# Side-chain changes in a minibinder against an acetyltransferase

Our target was an acetyltransferase: MQCQIRPAIPADAPAISAVIITTLRESNARDYSPQIIADVEQHFCPTSILSLMGKRQMYVAVIGQDVVGTASLDQAVVRSVFIRPDCQRLGIGQRLMARLKDAALAAHLDELHVPSSLTAESFYARLGFRKVRDEFHGEERTVIMHLRLDA

We started from this 91-residue minibinder: MNKLFFIVPKDPKMREIQRKVARKRKRLTIEEARRFLELFGRYAMKTDPDNFYEYLLGFGKLVLSALREEEDKREANRIMERIIEEYKRSQ

Here is the predicted structure of the unmutated complex.
């Protein structure tokens, strides 16, 4: 089954919301109070996603008819990549980031930053990103990488 | 694996606050956490309110990872709840 990366359309909003909320629950619910989680989930409800689509360059990853991932570019700020938990081992995040780099170049942006796993570090390095620091969350290590866009 | 989504603030003061907390490595006091959360939240509301939740969620994770005591982590969550309420009133 091939993965397609394409610009998001309004009909994607419910599926984008579901991917983000599922990912947030698996990644953040243990650390934050139920009230904080509820507030953040409302920010990512389908209506709010439609509003965000008007303000950001949003992309989706699709397998078959299913939206399995999303990422967005908000001017010079890369939004975190969200990928459905059962699809995360398929290299989809790297493909979404490659599309965001292309979009940033087309918009004449000067730089991007990306949080990278250790296993993805070499992929972002081949795209021209350089490591600028590590961040630690307990024993987990995230590599913060930077790309200058000189075109 | 999805990490906490992290966005690089355009505002240099927000970036400096992130770096100060990252340097603490489990040595952050709850008093420092309160001060950093309130200051970071205020800058996020002022400079880039459309991304407030993404900033606060990312920075909150950094603060929580730098605190040692579970009681302090619970207090940090209460502080973040108050900052979110302030943000909602400002919208």
């Amino acid at each position: 089954m091939q993965c397609q990366i394409r610009p998001a359309i309004p009909a994607d909003a419910p599926a984008i919301s579901a991917v983000i909320i599922t990912t947030l629950r698996e990644s953040n619910a243990r650390d934050y109070s139920p009230q904080i989680i509820a507030d953040v989930e409302q920010h990512f409800c389908p209506t709010s996603i439609l509003s965000l689509m008007g303000k950001r360059q949003m992309y989706v990853a699709v397998i078959g008819q299913d939206v399995v991932g999303t990422a967005s570019l908000d001017q010079a700020v890369v939004r975190s990549v969200f990928i459905r938990p059962d699809c995360q081992r398929l290299g989809i995040g790297q493909r979404l980031m490659a599309r965001l780099k292309d979009a940033a170049l087309a918009a004449h942006l000067d730089e991007l930053h990306v949080p990278s796993s250790l296993t993805a570090e070499s992929f972002y390095a081949r795209l021209g990103f350089r490591k600028v620091r590590d961040e630690f969350h307990g024993e987990e290590r995230t590599v913060i990488m930077h790309l200058r866009l000189d075109a | 694996m999805n990490k906490l989504f992290f966005i690089v603030p355009k505002d240099p003061k927000m970036r400096e606050i992130q770096r100060k907390v990252a340097r603490k490595r489990k040595r952050l006091t709850i008093e420092e956490a309160r001060r950093f959360l309130e200051l970071f939240g205020r800058y996020a509301m002022k400079t880039d309110p459309d991304n407030f939740y993404e900033y606060l969620l990312g920075f909150g994770k950094l603060v929580l990872s730098a605190l040692r005591e579970e009681e302090d982590k619970r207090e940090a969550n209460r502080i973040m709840e108050r900052i979110i309420e302030e943000y909602k009133r400002s919208q």

All the structures and binding outcomes here were computed, and none was measured in the lab.

## P9→Y and Y53→F

Let's begin with P9→Y and Y53→F in the binder: a probable improvement in predicted binding. The loop proline had made no lasting contact, whereas tyrosine lay against the target's E135 and H137 and formed backbone hydrogen bonds to R133 and E135. Binder I7 gained a backbone bond to target H137 too. In helix 3, F53 kept the tyrosine's contacts with target D39, V40 and H43, so the loop seemed the likelier source of the gain. This variant became the running best.

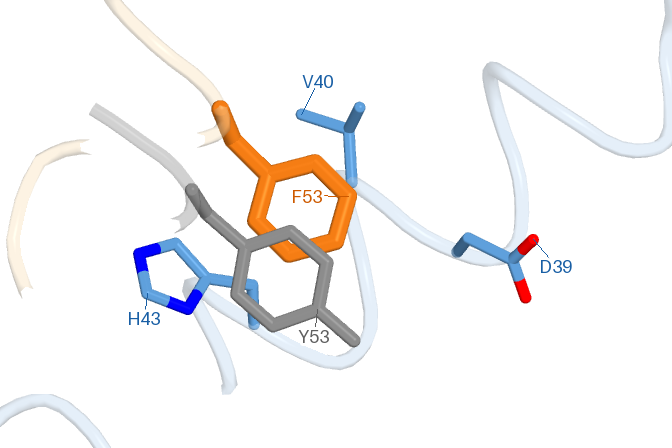
Y53→F beside target D39, V40 and H43, with the old side chain gray, the new one orange and target residues blue. Throughout, dashed lines are the polar contacts of just the one model drawn; only those that persist from model to model count as bonds in the text.

## Y9→N and Q18→F

Y9→N with Q18→F weakened predicted binding. Asparagine gave up the tyrosine's contacts and only grazed target R141. In helix 1, phenylalanine met target V143 but could not replace glutamine's hydrogen bond to the backbone of target F136. The binder settled differently, and we kept neither change.

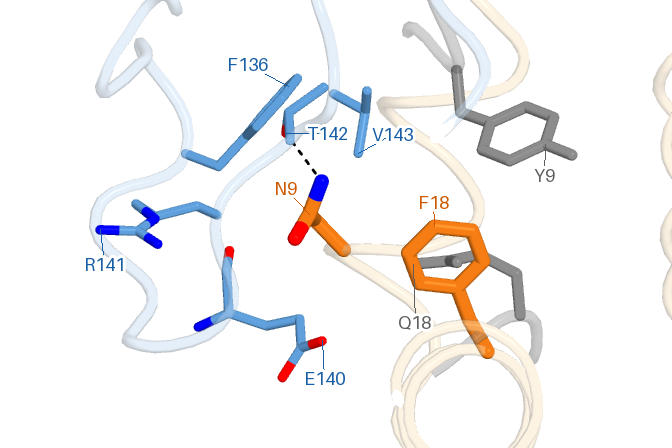
Y9→N and Q18→F near target F136, R141 and V143, with the old binder laid onto the new pose.

## Q18→M and E81→D

With Q18→M and E81→D, modelled engagement of the target waned. Methionine also traded the F136 hydrogen bond for contact with target V143, and again the binder moved, hinting that glutamine's amide helped position it. In helix 4, the shorter aspartate held on to target S33 and I36 but lost Q35. The running best stood.

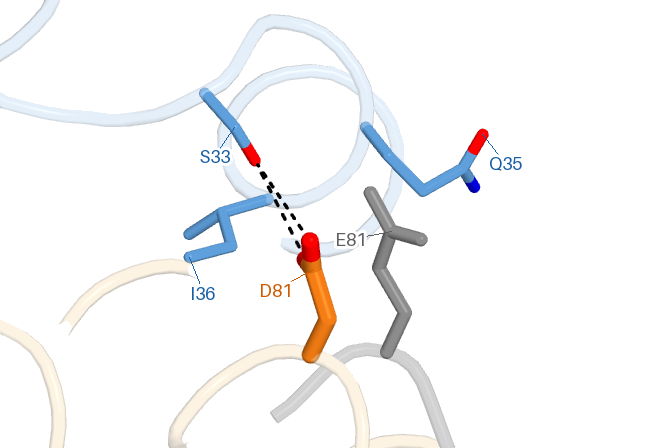
E81→D beside target S33, Q35 and I36.

## L4→F and Y9→F

The variant with L4→F and Y9→F was predicted to lower affinity. In the loop, F4 added target L24 to leucine's contact with F82, but F9 found no lasting partner. Notice that tyrosine's hydrogen bonds had been backbone ones, so the missing hydroxyl offered no direct explanation, though it may have helped seat the loop. Both changes were dropped.

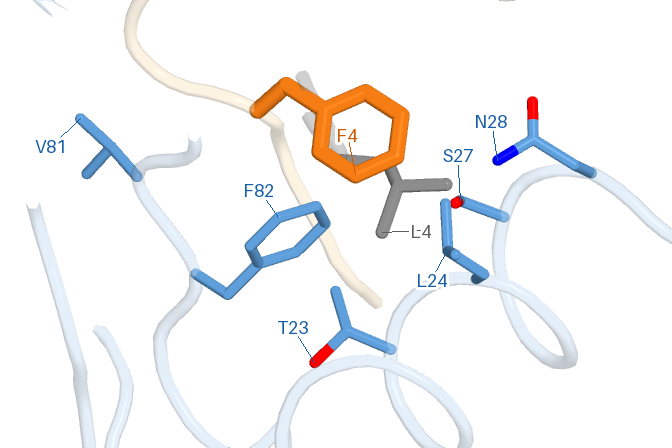
L4→F among target T23, L24, V81 and F82.

## M1→W and Y9→K

Introducing M1→W and Y9→K gave us a decline in predicted binding. The terminal residue went from brushing target Q88 and R89 to a backbone hydrogen bond with Q88. Flexible lysine, however, only skimmed target I144, apparently a poor substitute for a ring lying against E135 and H137. The binder repositioned, and we set the pair aside.

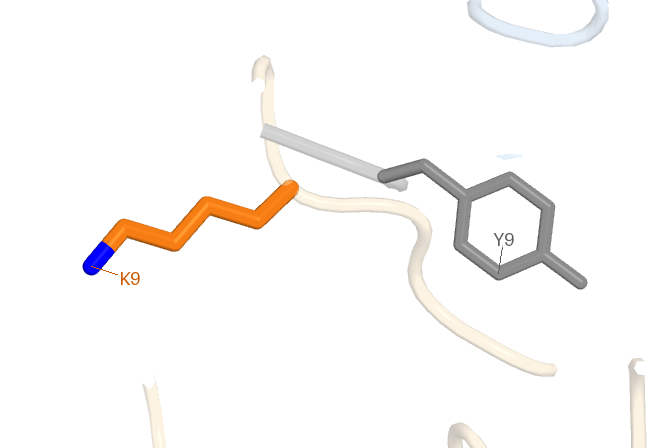
Y9→K with the old binder laid onto the new pose and no target residue close enough to draw.

## Y9→P and R42→E

After Y9→P and R42→E, the modelled interface was plausibly less stable. Position 42, in helix 2, had no regular partner with either charge. Proline, which lacks both an aromatic ring and a backbone NH, lost all of tyrosine's contacts, and binder I7 lost its bond to target H137. That pointed toward position 9, although a charge effect could not be excluded. We kept the running best.

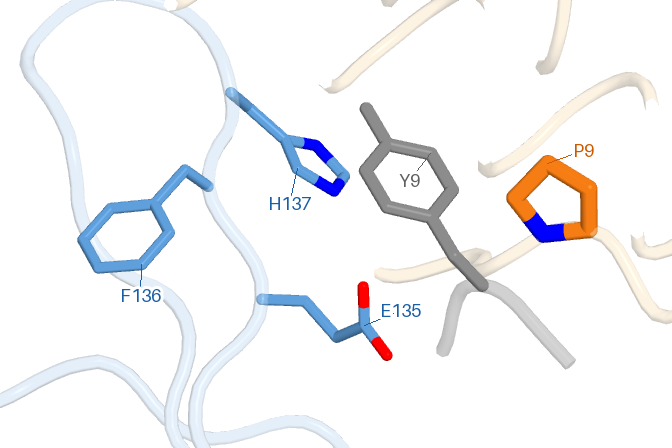
Y9→P beside target E135, F136 and H137.

## L64→V and I84→W

Next came L64→V and I84→W: a probable impairment of predicted binding, and a large one. L64 in helix 3 had rested against target D31 and Y32, and I84 in helix 4 against target I36 and D39. Valine may have been too short or tryptophan too bulky, but the variant could not be placed reliably, so we had no new contacts to read. It was discarded.

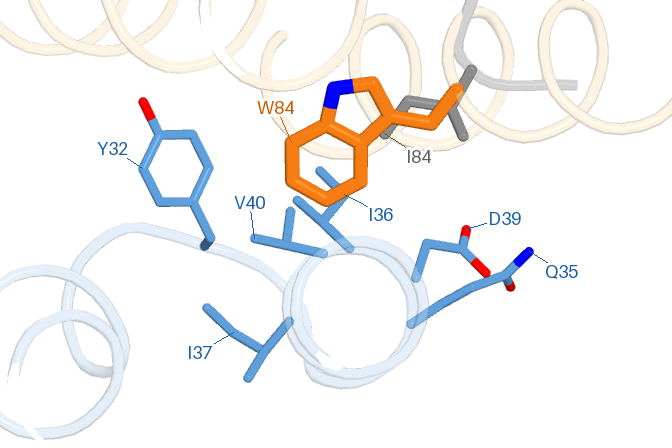
I84→W near target Q35, I36, D39 and V40, with the variant laid onto the earlier design's pose.

## I7→Y and L57→A

I7→Y with L57→A was expected to weaken binding. Tyrosine reached target R79, but the loop's backbone bond to H137 disappeared. In helix 3, alanine kept the backbone bond to target Y32 while losing leucine's hydrophobic contact with Y32 and V40. Either loss could have mattered, and neither change went forward.

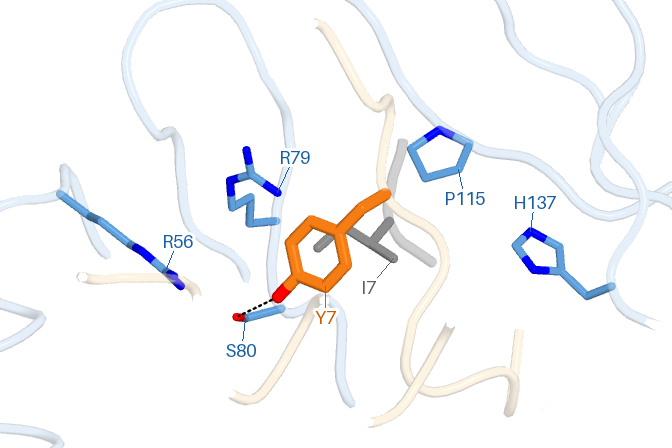
I7→Y near target R79, P115 and H137.

## F6→R and L57→I

Predicted engagement waned with F6→R and L57→I. Isoleucine preserved leucine's contacts with target Y32 and V40. In the loop, though, F6 had nestled against target V81 and P115, and arginine found nothing to hold. A charge probably suited that nonpolar spot poorly. The binder changed position, and the running best stayed.

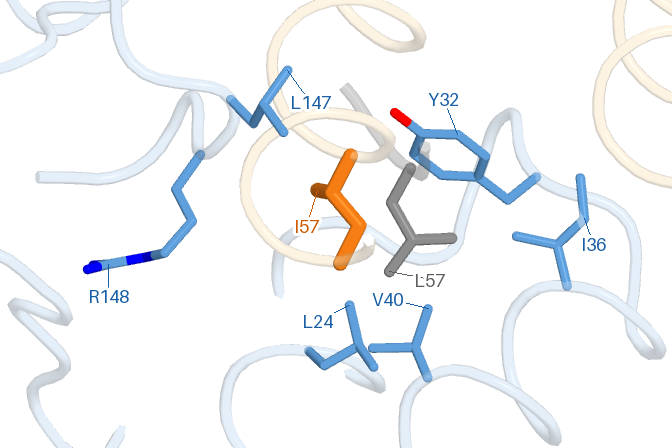
L57→I near target L24, Y32, I36 and V40.

## A22→K and E81→Q

The A22→K and E81→Q variant was predicted to roughly preserve affinity. In helix 1, lysine touched target F136 just as alanine had. Glutamine kept target Q35 but lost I36 and the hydrogen bond to S33. Both sites seemed tolerant, unless their effects cancelled, and we stayed with the running best.

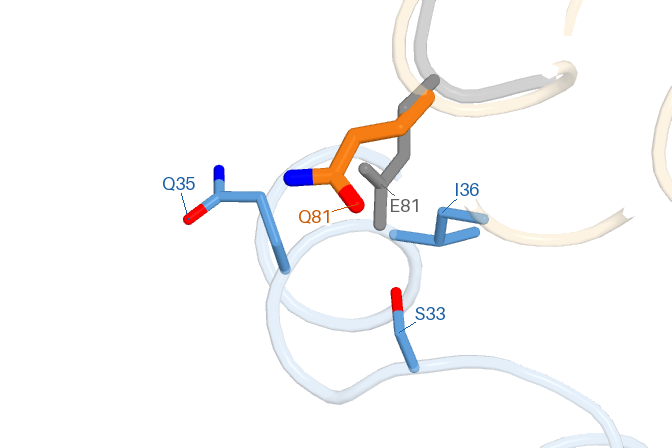
E81→Q beside target S33, Q35 and I36.

## F53→K and K88→Y

Introducing F53→K and K88→Y brought a steep decline in predicted binding. The F53 ring had covered target D39, V40 and H43, while K88 in helix 4 had formed a salt bridge with D39. The changes removed both that ring and that lysine, and no trustworthy binding mode emerged to tell us which mattered more. Both were dropped.

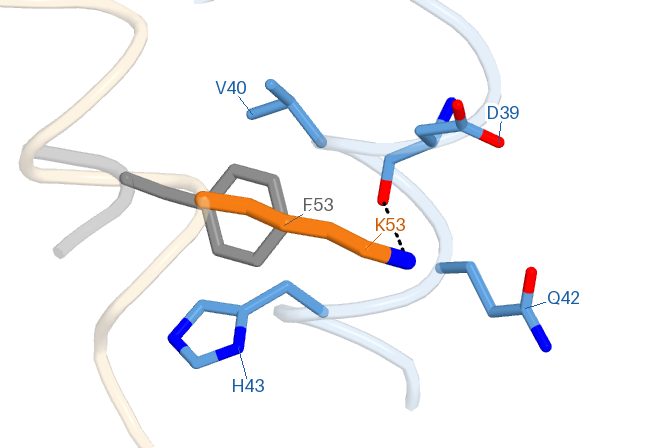
F53→K beside target D39, V40, Q42 and H43.

## L4→F, V8→P and N51→D

After L4→F, V8→P and N51→D, the modelled interface was plausibly more stable. N51 in helix 3 had simply leaned on target R79; aspartate formed salt bridges with R56 and R79, despite the nearby negative D74. Proline exchanged valine's contact with target P115 for V77, kept I144, and may have stiffened the loop. F4 only brushed target V81 and F82, where leucine had rested on F82. We could not divide the credit, and all three entered the running best.

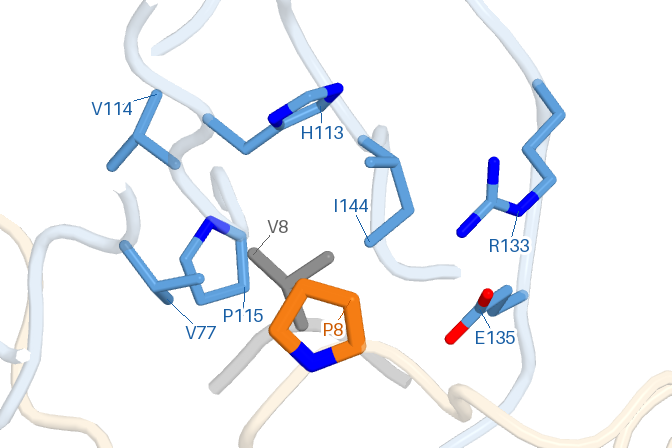
V8→P among target V77, P115 and I144.

## R15→L, F53→V and L64→R

Now R15→L, F53→V and L64→R: a probable, severe impairment of predicted binding. In helix 1, leucine touched target E135 instead of R133, removing a close pairing of positive charges. But the smaller V53 lost target D39, and R64 lost target Y32 while hydrogen-bonding to the backbone of D31. The binder moved, perhaps because helix 3 fitted less snugly. We kept none of them.

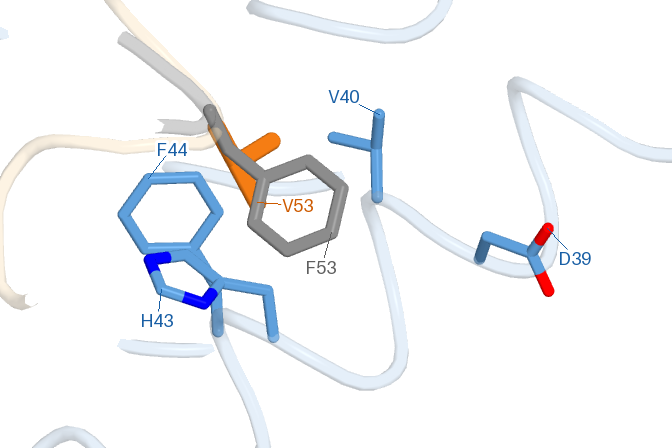
F53→V near target D39, V40, H43 and F44.

## F36→L and D51→N

F36→L with D51→N weakened computed binding. Position 36, in helix 2, stayed clear of the target. Neutral asparagine replaced the salt bridges to target R56 and R79 with a hydrogen bond to R56. This supported a role for the negative charge, although F36→L might have disturbed the binder's own fold. The running best stood.

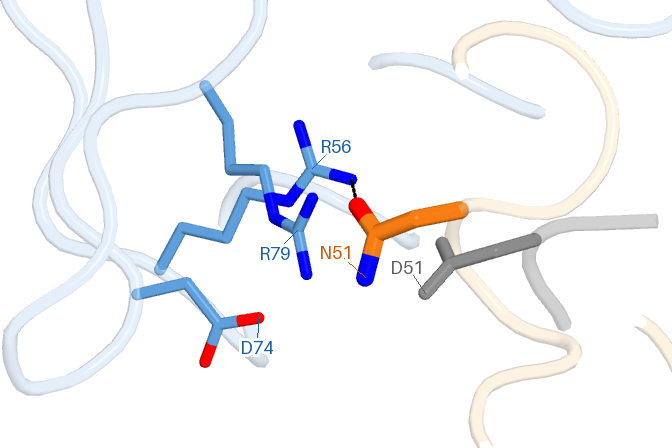
D51→N beside target R56, D74 and R79.

## F6→Y and I7→A

With F6→Y and I7→A, predicted engagement intensified. The ring at position 6, by now against target H137, stayed there and gained a hydrogen bond to N28, presumably through its new hydroxyl. Alanine gave up target R79 but kept the backbone bond to H137, which needed no large side chain. Nearby, binder N2 engaged target F82 and I83, and binder K3 paired with target E140. This became the running best.

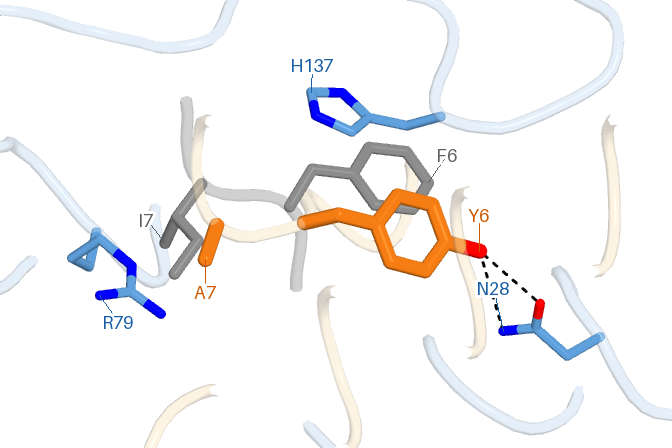
F6→Y and I7→A near target N28, R79 and H137.

## Y6→T and L62→Y

The variant with Y6→T and L62→Y was predicted to lower affinity sharply. Threonine, probably too short for its hydroxyl to stand in for tyrosine's, lost target N28 and H137 and only grazed I144. In helix 3, Y62 met target L118 instead of leucine's partners, F136 and G138. The binder was displaced, its N2 and K3 contacts vanished, and we dropped both changes.

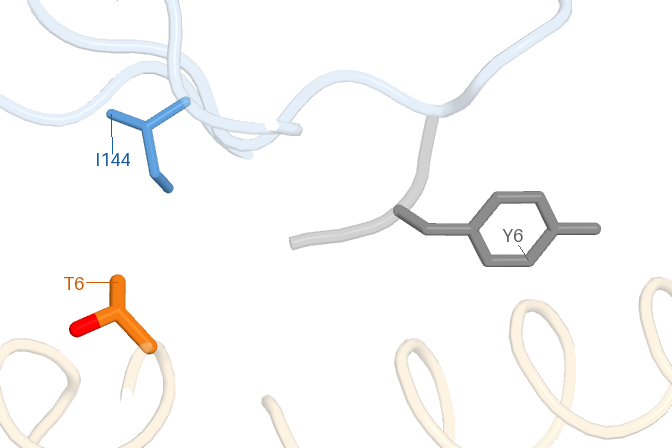
Y6→T near target I144, with the old binder laid onto the new pose.

## What this target wants from a binder

The best design overall carried L4→F, F6→Y, I7→A, V8→P, P9→Y, N51→D and Y53→F. Its interface was modelled confidently, and it was predicted to bind far better than the start.

Here is its sequence: MNKFFYAPYKDPKMREIQRKVARKRKRLTIEEARRFLELFGRYAMKTDPDDFFEYLLGFGKLVLSALREEEDKREANRIMERIIEEYKRSQ

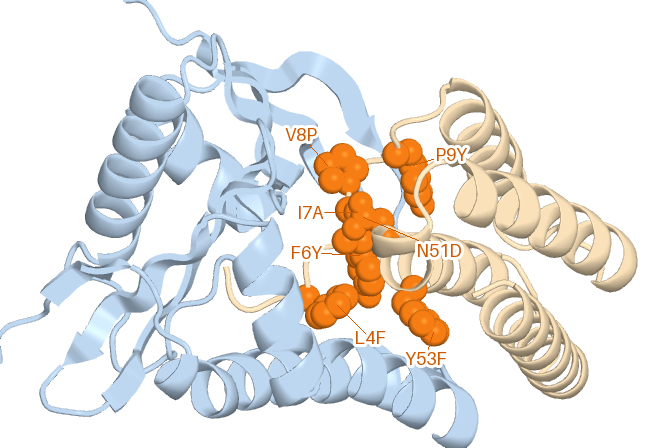
The final complex, with the target pale blue, the binder pale orange and side chains that differ from the start as orange spheres.

So what should you take away? Changes always came in groups, so single-position lessons remained inferences. In the binder's N-terminal loop, the predictions favored tyrosine at 9 against target E135 and H137, and tyrosine at 6 reaching N28. Between them, alanine at 7 sufficed for the backbone bond to H137, and proline at 8 fitted against V77, P115 and I144. In helix 1, they favored glutamine at 18, bonded to the target's F136 backbone.

Along helix 3, they favored aspartate at 51 facing target R56 and R79, an aromatic ring at 53 over V40 and H43, and leucines at 57, 62 and 64 against the surface formed by Y32, V40 and F136. In helix 4, binder I84 and K88 supplied hydrophobic contact with target I36 and a salt bridge to D39.

The predictions argued against replacing Y9 or Q18, losing the ring at 6 or 53, and neutralizing D51. The largest predicted losses came in variants that altered two established contacts together, at least one on helix 3, so that was the face to preserve.